Designing a minibinder for a DUF3467 protein

The target is a DUF3467 domain-containing protein from Pseudomonadota.

Target sequence: MTEKVFAMFISAKASFPRPEPEAQPYPALIDNPFSPELFATGVAGFCNMGGAVQLTLDSLRCDHARANPVLERVVVGRVTLPIPVAQALVTALNAFLEQQGFSPTKAMAAGASFQ

Starting binder: DSQLEEFVEELESLVEKFEQTQRIAYYMDPSTYRMALETNRSRAEDFLEEVKEYIEETGEESEDLDLVMENARLLIEAIEEALAAA

The predicted pose of the binder on its target:
């Protein structure tokens, strides 16, 4: 068992991917002060759009139009990302949260995972 | 051995996460890409220390554990090469 798994690793290790040198500079990031700014308190869901993922964000709102106020989730935006961009977002966000000490996996590992 | 199998599975996961980061590198700002690589390196370094601590605590000597550590070191080197090129 272990020899077969390690043989597979050694083969994959010999071809560890390296970034290809870029022939051109990475494009500059230009700010747009008119870009919409969103505040969300929840993630309502995801939809597969065939080569892209649509993310729906929501925010809590209190409906005071009734005798007893009711909390409602109101959609505040939808973002559609090509699959590679969605994967990049997940990777970058997870790395950032871990760097800031907010990762659930790191918190569990510190307390439980390899005891 | 179930502990060895867990180490191998974790090492496989670390390699896969590095490979994924490399596949999507172009879709991240350069500073974000470096942050992702630094995170991958930190995870691999923590894993290597975990294996070393296990060996020290148990006194276990195994060619398989030596291979796990060697592969972790090679992964760390590959990540460091990517960081130097970033």
């Amino acid at each position: 068992m272990t020899e077969k798994v390690f043989a597979m690793f050694i083969s994959a290790k010999a071809s560890f991917p390296r970034p290809e040198p870029e022939a051109q500079p990475y494009p500059a990031l230009i700010d747009n002060p008119f870009s919409p700014e969103l505040f969300a308190t929840g993630v309502a869901g995801f939809c597969n759009m065939g080569g892209a993922v649509q993310l729906t964000l929501d925010s809590l709102r209190c409906d005071h139009a009734r005798a007893n106020p009711v909390l409602e989730r109101v959609v505040v935006g939808r973002v559609t990302l090509p699959i590679p961009v969605a994967q990049a977002l997940v990777t970058a966000l997870n790395a950032f949260l871990e760097q800031q000490g907010f990762s659930p996996t790191k918190a569990m590992a510190a307390g439980a995972s390899f005891q | 051995d179930s502990q060895l199998e867990e180490f191998v599975e974790e090492l496989e996961s670390l390699v896969e996460k590095f490979e994924q980061t490399q596949r999507i590198a172009y879709y991240m700002d350069p500073s974000t890409y470096r942050m992702a690589l630094e995170t991958n390196r930190s995870r691999a370094e923590d894993f290597l220390e975990e294996v070393k601590e296990y060996i020290e605590e148990t006194g276990e000597e195994s060619e398989d554990l030596d291979l796990v550590m060697e592969n972790a070191r090679l992964l760390i080197e590959a990540i460091e090469e990517a960081l130097a090129a970033a």

Every structure and binding outcome here comes from computation, not measurement.

1. The first design changes the binder's Phe18 to Ala, Ile24 to Val and Ile79 to Val. Of these, only Ile24 steadily touches the target, at Gln87 and Ala88. The trio is predicted to boost binding and becomes the current lead. Val24 keeps those contacts, while Ala18 and Val79 meet target Phe16, perhaps because smaller side chains leave room for its ring.

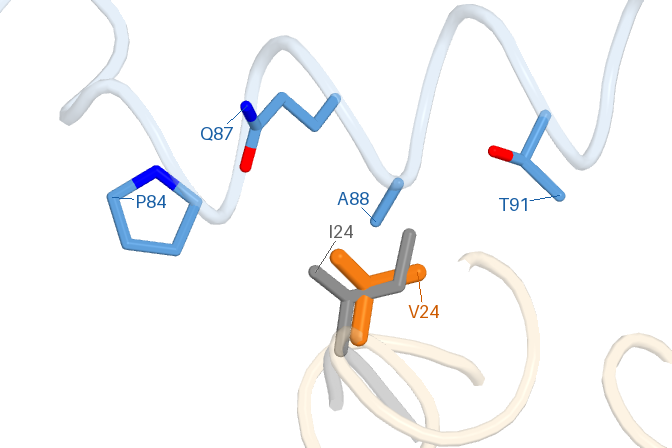
Ile24 to Val beside target Gln87 and Ala88, with the old side chain gray, the new one orange and target residues blue. Dashes in these pictures mark polar contacts in a single prediction; the text counts only contacts that most of the models share.

2. Next come Gln22 to Lys, Met28 to Trp and Asp29 to Thr. Gln22 touches target Phe16, Met28 touches target Tyr26, Ala88 and Thr91, and Asp29 grazes that same tyrosine. This design is predicted to diminish binding. Trp28 hydrogen-bonds to target Ala88 but loses the backbone bond to target Tyr26, possibly a poor exchange.

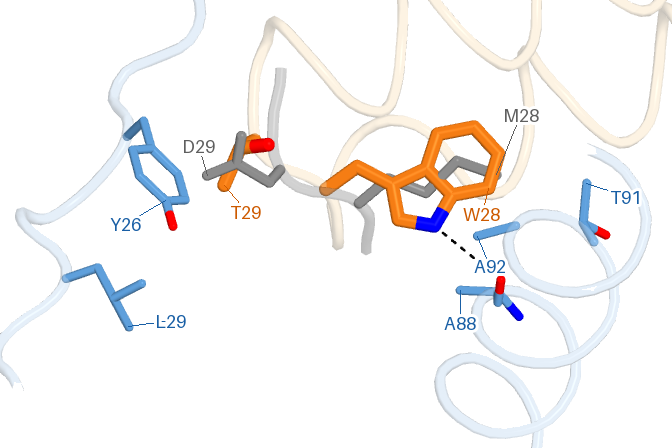
Met28 to Trp and Asp29 to Thr near target Tyr26, Ala88 and Thr91.

3. Met35 to Gln alters a residue resting on target Ala95 and Phe96, while Glu38 to Asp and Glu81 to Asp alter residues with little or no contact. Together they are predicted to diminish binding. The binder shifts, and Gln35 bonds to target Gln99 but leaves Ala95. That nonpolar patch may prefer methionine.

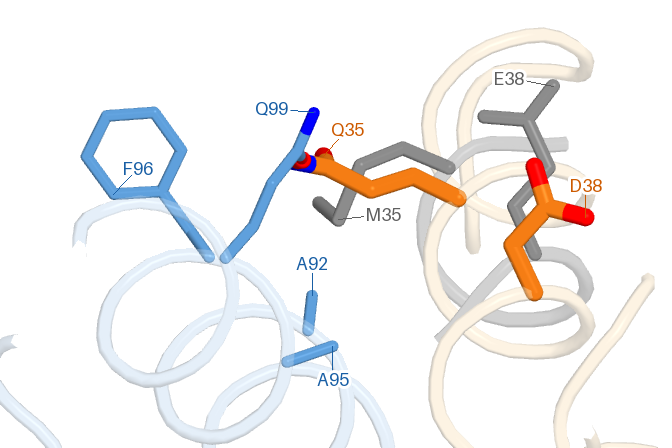
Met35 to Gln and Glu38 to Asp near target Ala95, Phe96 and Gln99.

4. This design combines Val15 to Leu, Gln22 to Lys and Ala85 to Pro. Beforehand, only Gln22 has a steady partner, target Phe16. The replacements are predicted to boost binding and are carried forward. In a shifted pose, Leu15 reaches target Met8 and Ala12, Lys22 bonds to target Ser15's backbone, and Pro85 makes a backbone bond with target Arg18. Lys22 also appears in design 2, so its companions or the shift probably matter.

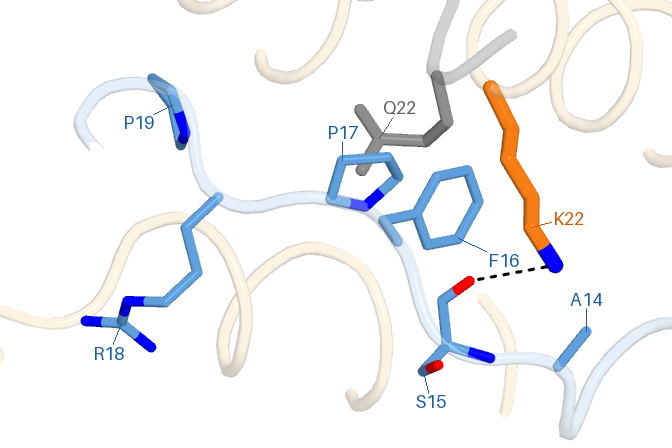
Gln22 to Lys beside target Ser15, Phe16 and Pro17.

5. Gln20 to Leu and Ala36 to Val change residues that only brush the target, and Leu74 to Val changes one lying against target Phe9 and Lys13. Predicted to boost binding, this becomes the current lead. Leu20 settles on target Gln87, Val36 covers target Ala92 and Ala95, and Val74 adds target Ala12. A closer nonpolar fit is a likely reason, though no replacement is tested alone.

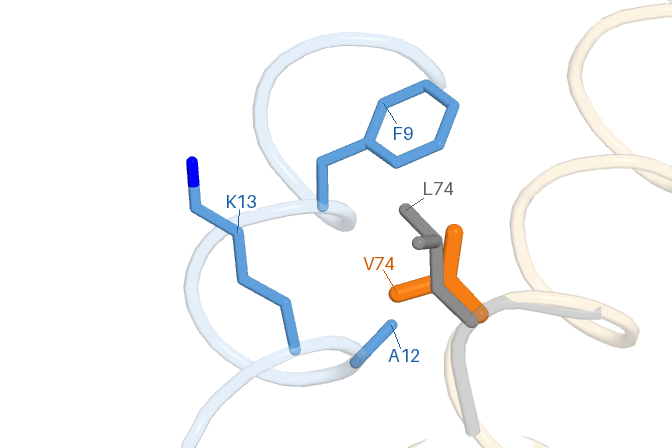
Leu74 to Val against target Phe9, Ala12 and Lys13.

6. The replacements are Glu12 to Pro, Arg34 to His and Glu81 to Lys. Glu12 forms a salt bridge with target Lys4, Arg34 touches target Pro19, and Glu81 has a backbone bond with target Arg18. The set is predicted to diminish binding. The latter two contacts survive, but the salt bridge goes, and proline may also strain the binder's first helix.

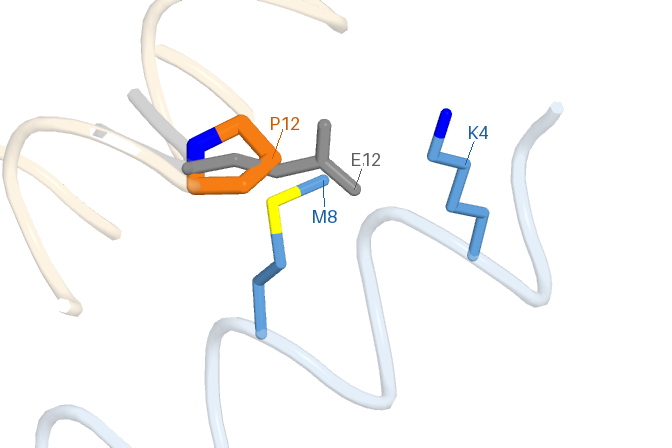
Glu12 to Pro near target Lys4 and Met8.

7. Arg34 to Pro, Glu38 to Asp and Ala82 to Val affect contacts with target Pro19, Gln99 (faintly) and Phe16, respectively. They are predicted to diminish binding sharply. Val82 touches target Phe16 and Pro19, but Pro34 has no steady partner. Proline may distort the second helix, and valine may crowd the target's loop.

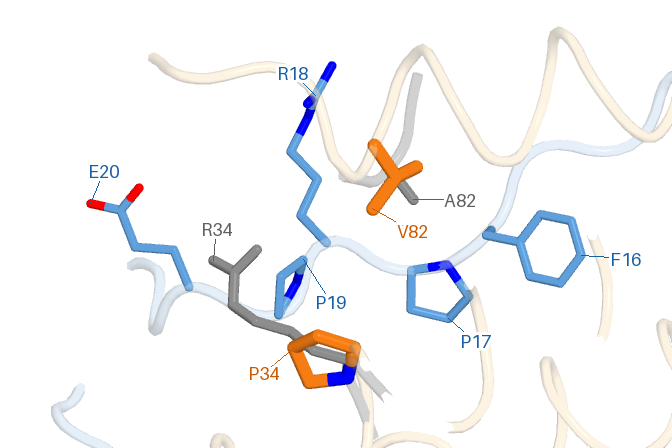
Ala82 to Val and Arg34 to Pro around target Phe16 and Pro19.

8. Here the binder takes Lys17 to Tyr, Lys22 to Arg and Ala82 to Asp. Lys17 has no steady contact, Lys22 bonds to the backbone of target Ser11 and Ala14, and Ala82 touches target Phe16. Binding is predicted to diminish greatly. Asp82 gains a salt bridge with target Arg18, and Arg22 bonds to target Phe16's backbone instead. Binder positions 21 and 82 lose that phenylalanine, which may outweigh the new charge pair.

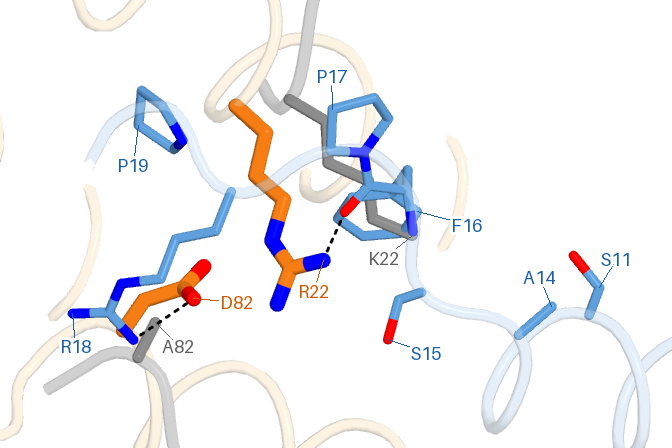
Lys22 to Arg and Ala82 to Asp near target Ser11, Ala14, Phe16 and Arg18.

9. Lys22 to Glu reverses the charge of that backbone-binding lysine, while Ala84 to Glu and Pro85 to Val change neighbors of target Arg18. The combination is predicted to diminish binding. The binder's tail lets go, and Glu22 stays against target Phe16 and Pro17 without the hydrogen bonds, presumably because a carboxylate cannot donate them.

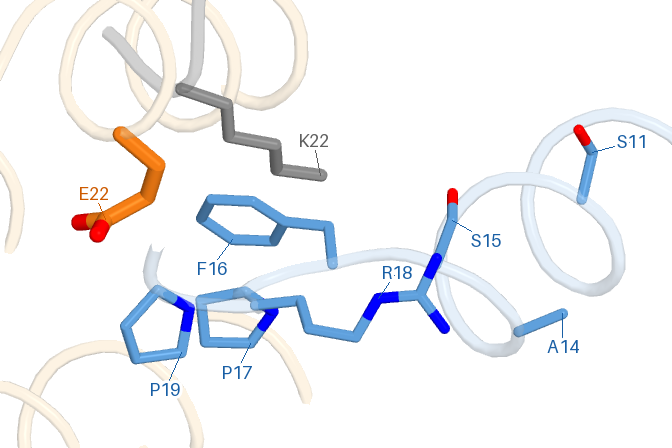
Lys22 to Glu beside target Ser11, Ala14, Phe16 and Pro17.

10. Glu19 to Leu, Leu20 to Ile and Ala25 to Lys come together. The originals touch target Ser11 (lightly), Gln87 and Pro17, respectively. The prediction is diminished binding. Lys25 adds a bond to target Arg18's backbone, but Ile20 leaves target Gln87 and Lys22 loses its bond to target Ser11, perhaps the greater cost.

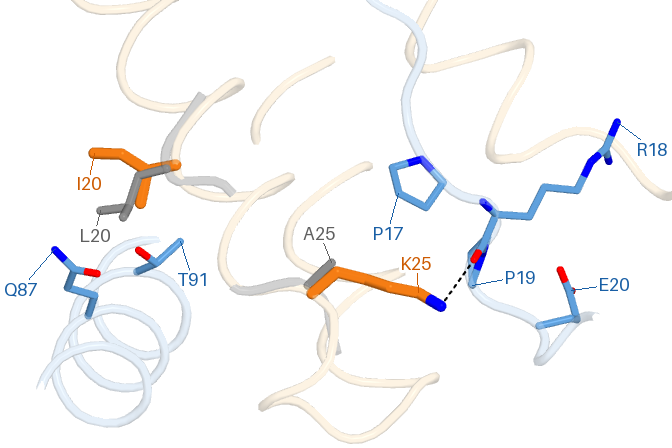
Ala25 to Lys and Leu20 to Ile with target Pro17, Arg18, Gln87 and Thr91.

11. This design makes Tyr33 to His, Val74 to Ala and Leu75 to His. Tyr33 holds target Pro17 and Pro19, Val74 sits among target Phe9, Ala12 and Lys13, and Leu75 meets target Phe16. It is predicted to diminish binding substantially. His75 keeps its partner, but His33 and Ala74 lose theirs, probably being too short to reach.

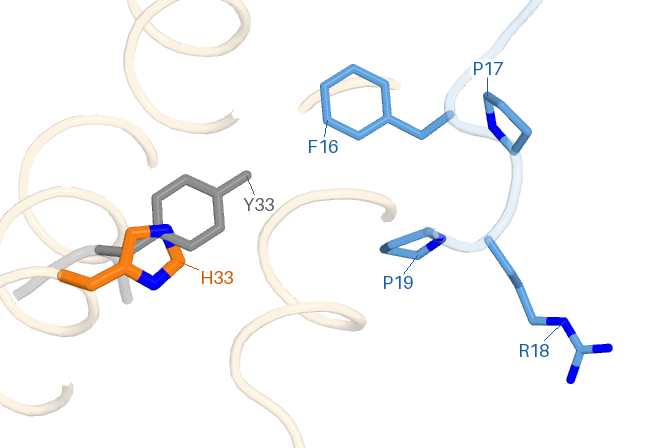
Tyr33 to His near target Pro17 and Pro19.

12. Glu12 to Asp shortens the partner of target Lys4, Tyr27 to Leu removes a ring from target Pro84 and Val85, and Ala82 to Glu changes a neighbor of target Phe16. These are predicted to diminish binding steeply. Leu27 retains its contacts, but Asp12 loses the salt bridge and Glu82 moves to target Pro19. All three larger residues at binder position 82 accompany large losses, suggesting limited room.

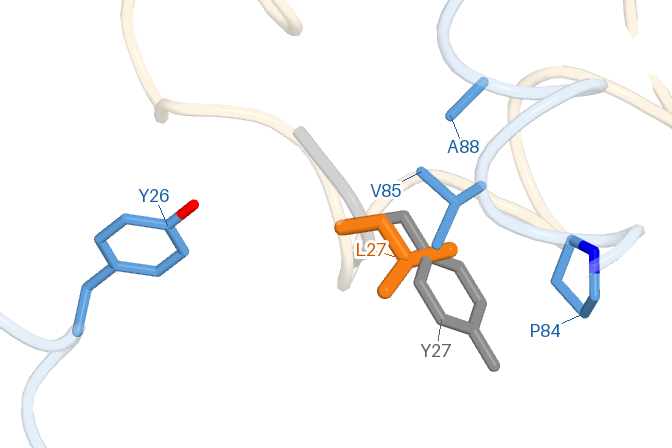
Tyr27 to Leu beside target Pro84, Val85 and Ala88.

13. Now come Leu20 to Tyr, Tyr26 to Leu and Asp46 to Tyr. Leu20 touches target Gln87 and Asp46 has no steady partner, while binder Tyr26 lies on target Pro17 and Pro21 and hydrogen-bonds to target Arg18 and Tyr26. The design is predicted to diminish binding. Tyr46 finds target Lys106, but Tyr20 and Leu26 only skim the surface. Leucine likely cannot stand in for tyrosine's ring and hydroxyl.

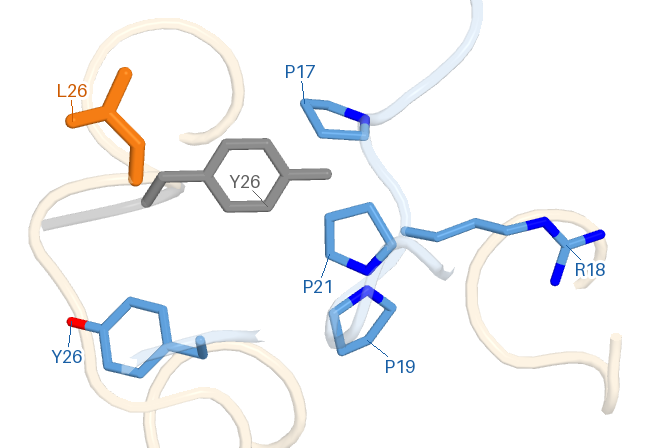
Binder Tyr26 to Leu among target Pro17, Arg18, Pro21 and Tyr26.

14. The next replacements are Val36 to His, Asp64 to Ser and Leu67 to Ala. Val36 faces target Ala92 and Ala95, Asp64 bonds to target Thr2, and Leu67 covers target Val5 and Phe9. They are predicted to diminish binding severely. The binder cannot be placed reliably, so there are no new contacts to explain why.

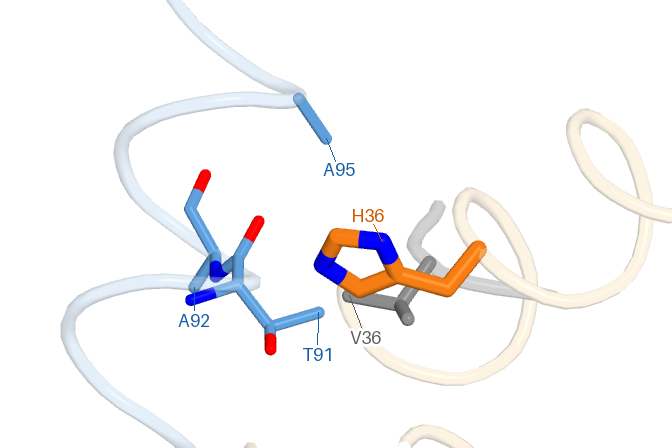
Val36 to His with target Thr91, Ala92 and Ala95.

15. Ala18 to Phe and Val74 to Leu restore starting residues beside target Phe16 and Phe9, respectively, while Lys22 to Met removes the amine bonded to target Ser11 and Ala14. Binding is predicted to diminish. Phe18 still meets target Phe16, but Met22 touches only target Pro19 and Leu74 merely grazes target Lys13. Lost hydrogen bonds and a poorer fit may both contribute.

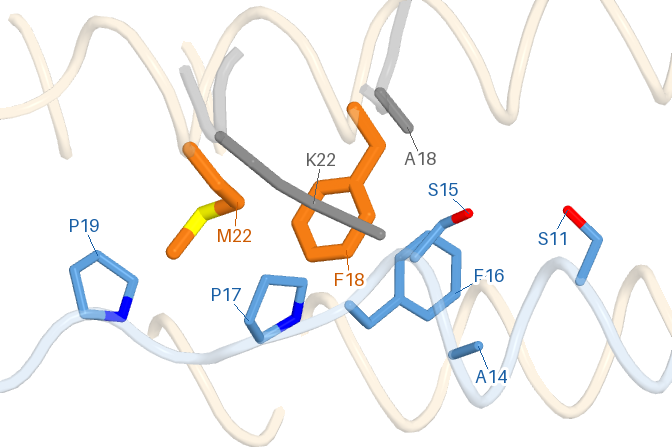
Lys22 to Met and Ala18 to Phe near target Ser11, Ala14, Phe16 and Pro19.

16. Met28 to Lys, Arg34 to Lys and Glu70 to Gln change residues contacting target Tyr26, Pro19 and Phe9, respectively. This set is predicted to diminish binding greatly. Gln70 holds its contact, but both new lysines make only glancing ones. Losing position 28's backbone bond, along with those Lys22 makes, may account for the drop.

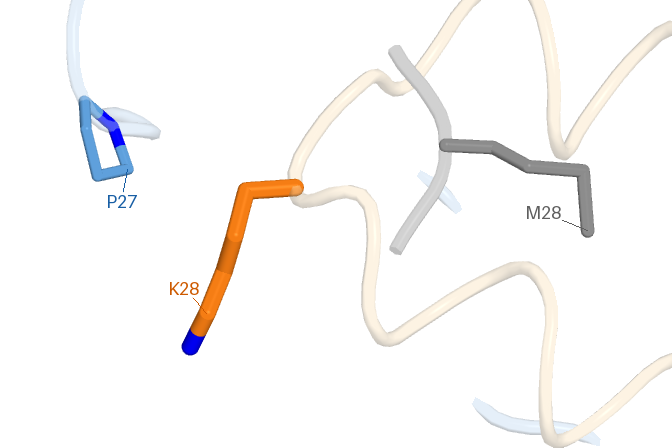
Met28 to Lys near target Pro27, with the old binder laid onto the new pose.

17. Tyr26 to His changes the binder residue spanning target Pro17, Arg18, Pro21 and Tyr26, while Glu81 to Met and Pro85 to Ser change neighbors of target Arg18. Together they are predicted to diminish binding sharply. Ser85 reaches target Pro19, but His26 keeps little contact and Met81 has nothing steady. As in design 13, tyrosine appears hard to replace.

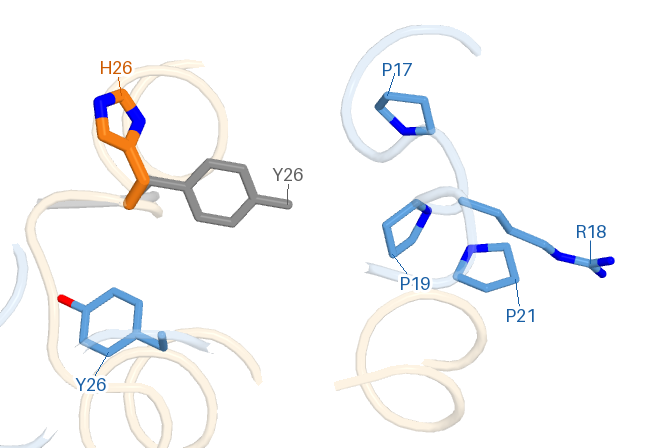
Binder Tyr26 to His among target Pro17, Arg18, Pro21 and Tyr26.

The best overall is design 5, which also carries the replacements from designs 1 and 4 and is predicted to bind far better than the starting binder.

Final binder: DSQLEEFVEELESLLEKAELTKRVAYYMDPSTYRMVLETNRSRAEDFLEEVKEYIEETGEESEDLDLVMENARVLIEAVEEALAPA

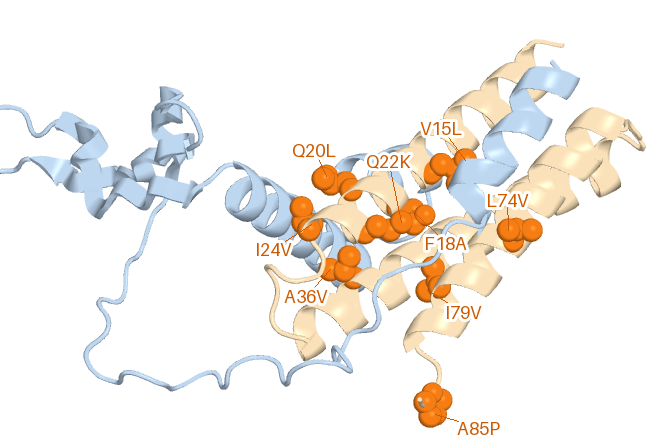
The final complex, with the target pale blue, the binder pale orange and side chains that differ from the start as orange spheres.

Because replacements come in groups, lessons about single positions are inferences. The predictions favor a nonpolar cradle for target Phe16, built from binder Leu75 and the compact Ala18, Val79 and Ala82. Along the same target loop, they favor hydrogen-bond donors and rings: binder Lys22, Tyr26 and Tyr33, with Met28 keeping its backbone bond to target Tyr26.

On the target's first helix, the favored binder offers nonpolar Leu15, Leu67 and Val74, plus Glu12 for target Lys4 and Asp64 for target Thr2. On the helix from target Pro84 to Gln99, it offers nonpolar Leu20, Val24, Met35 and Val36. The predictions argue against prolines within binder helices, anything larger than alanine at position 82, and giving up the loop-binding lysine or tyrosines for new contacts elsewhere.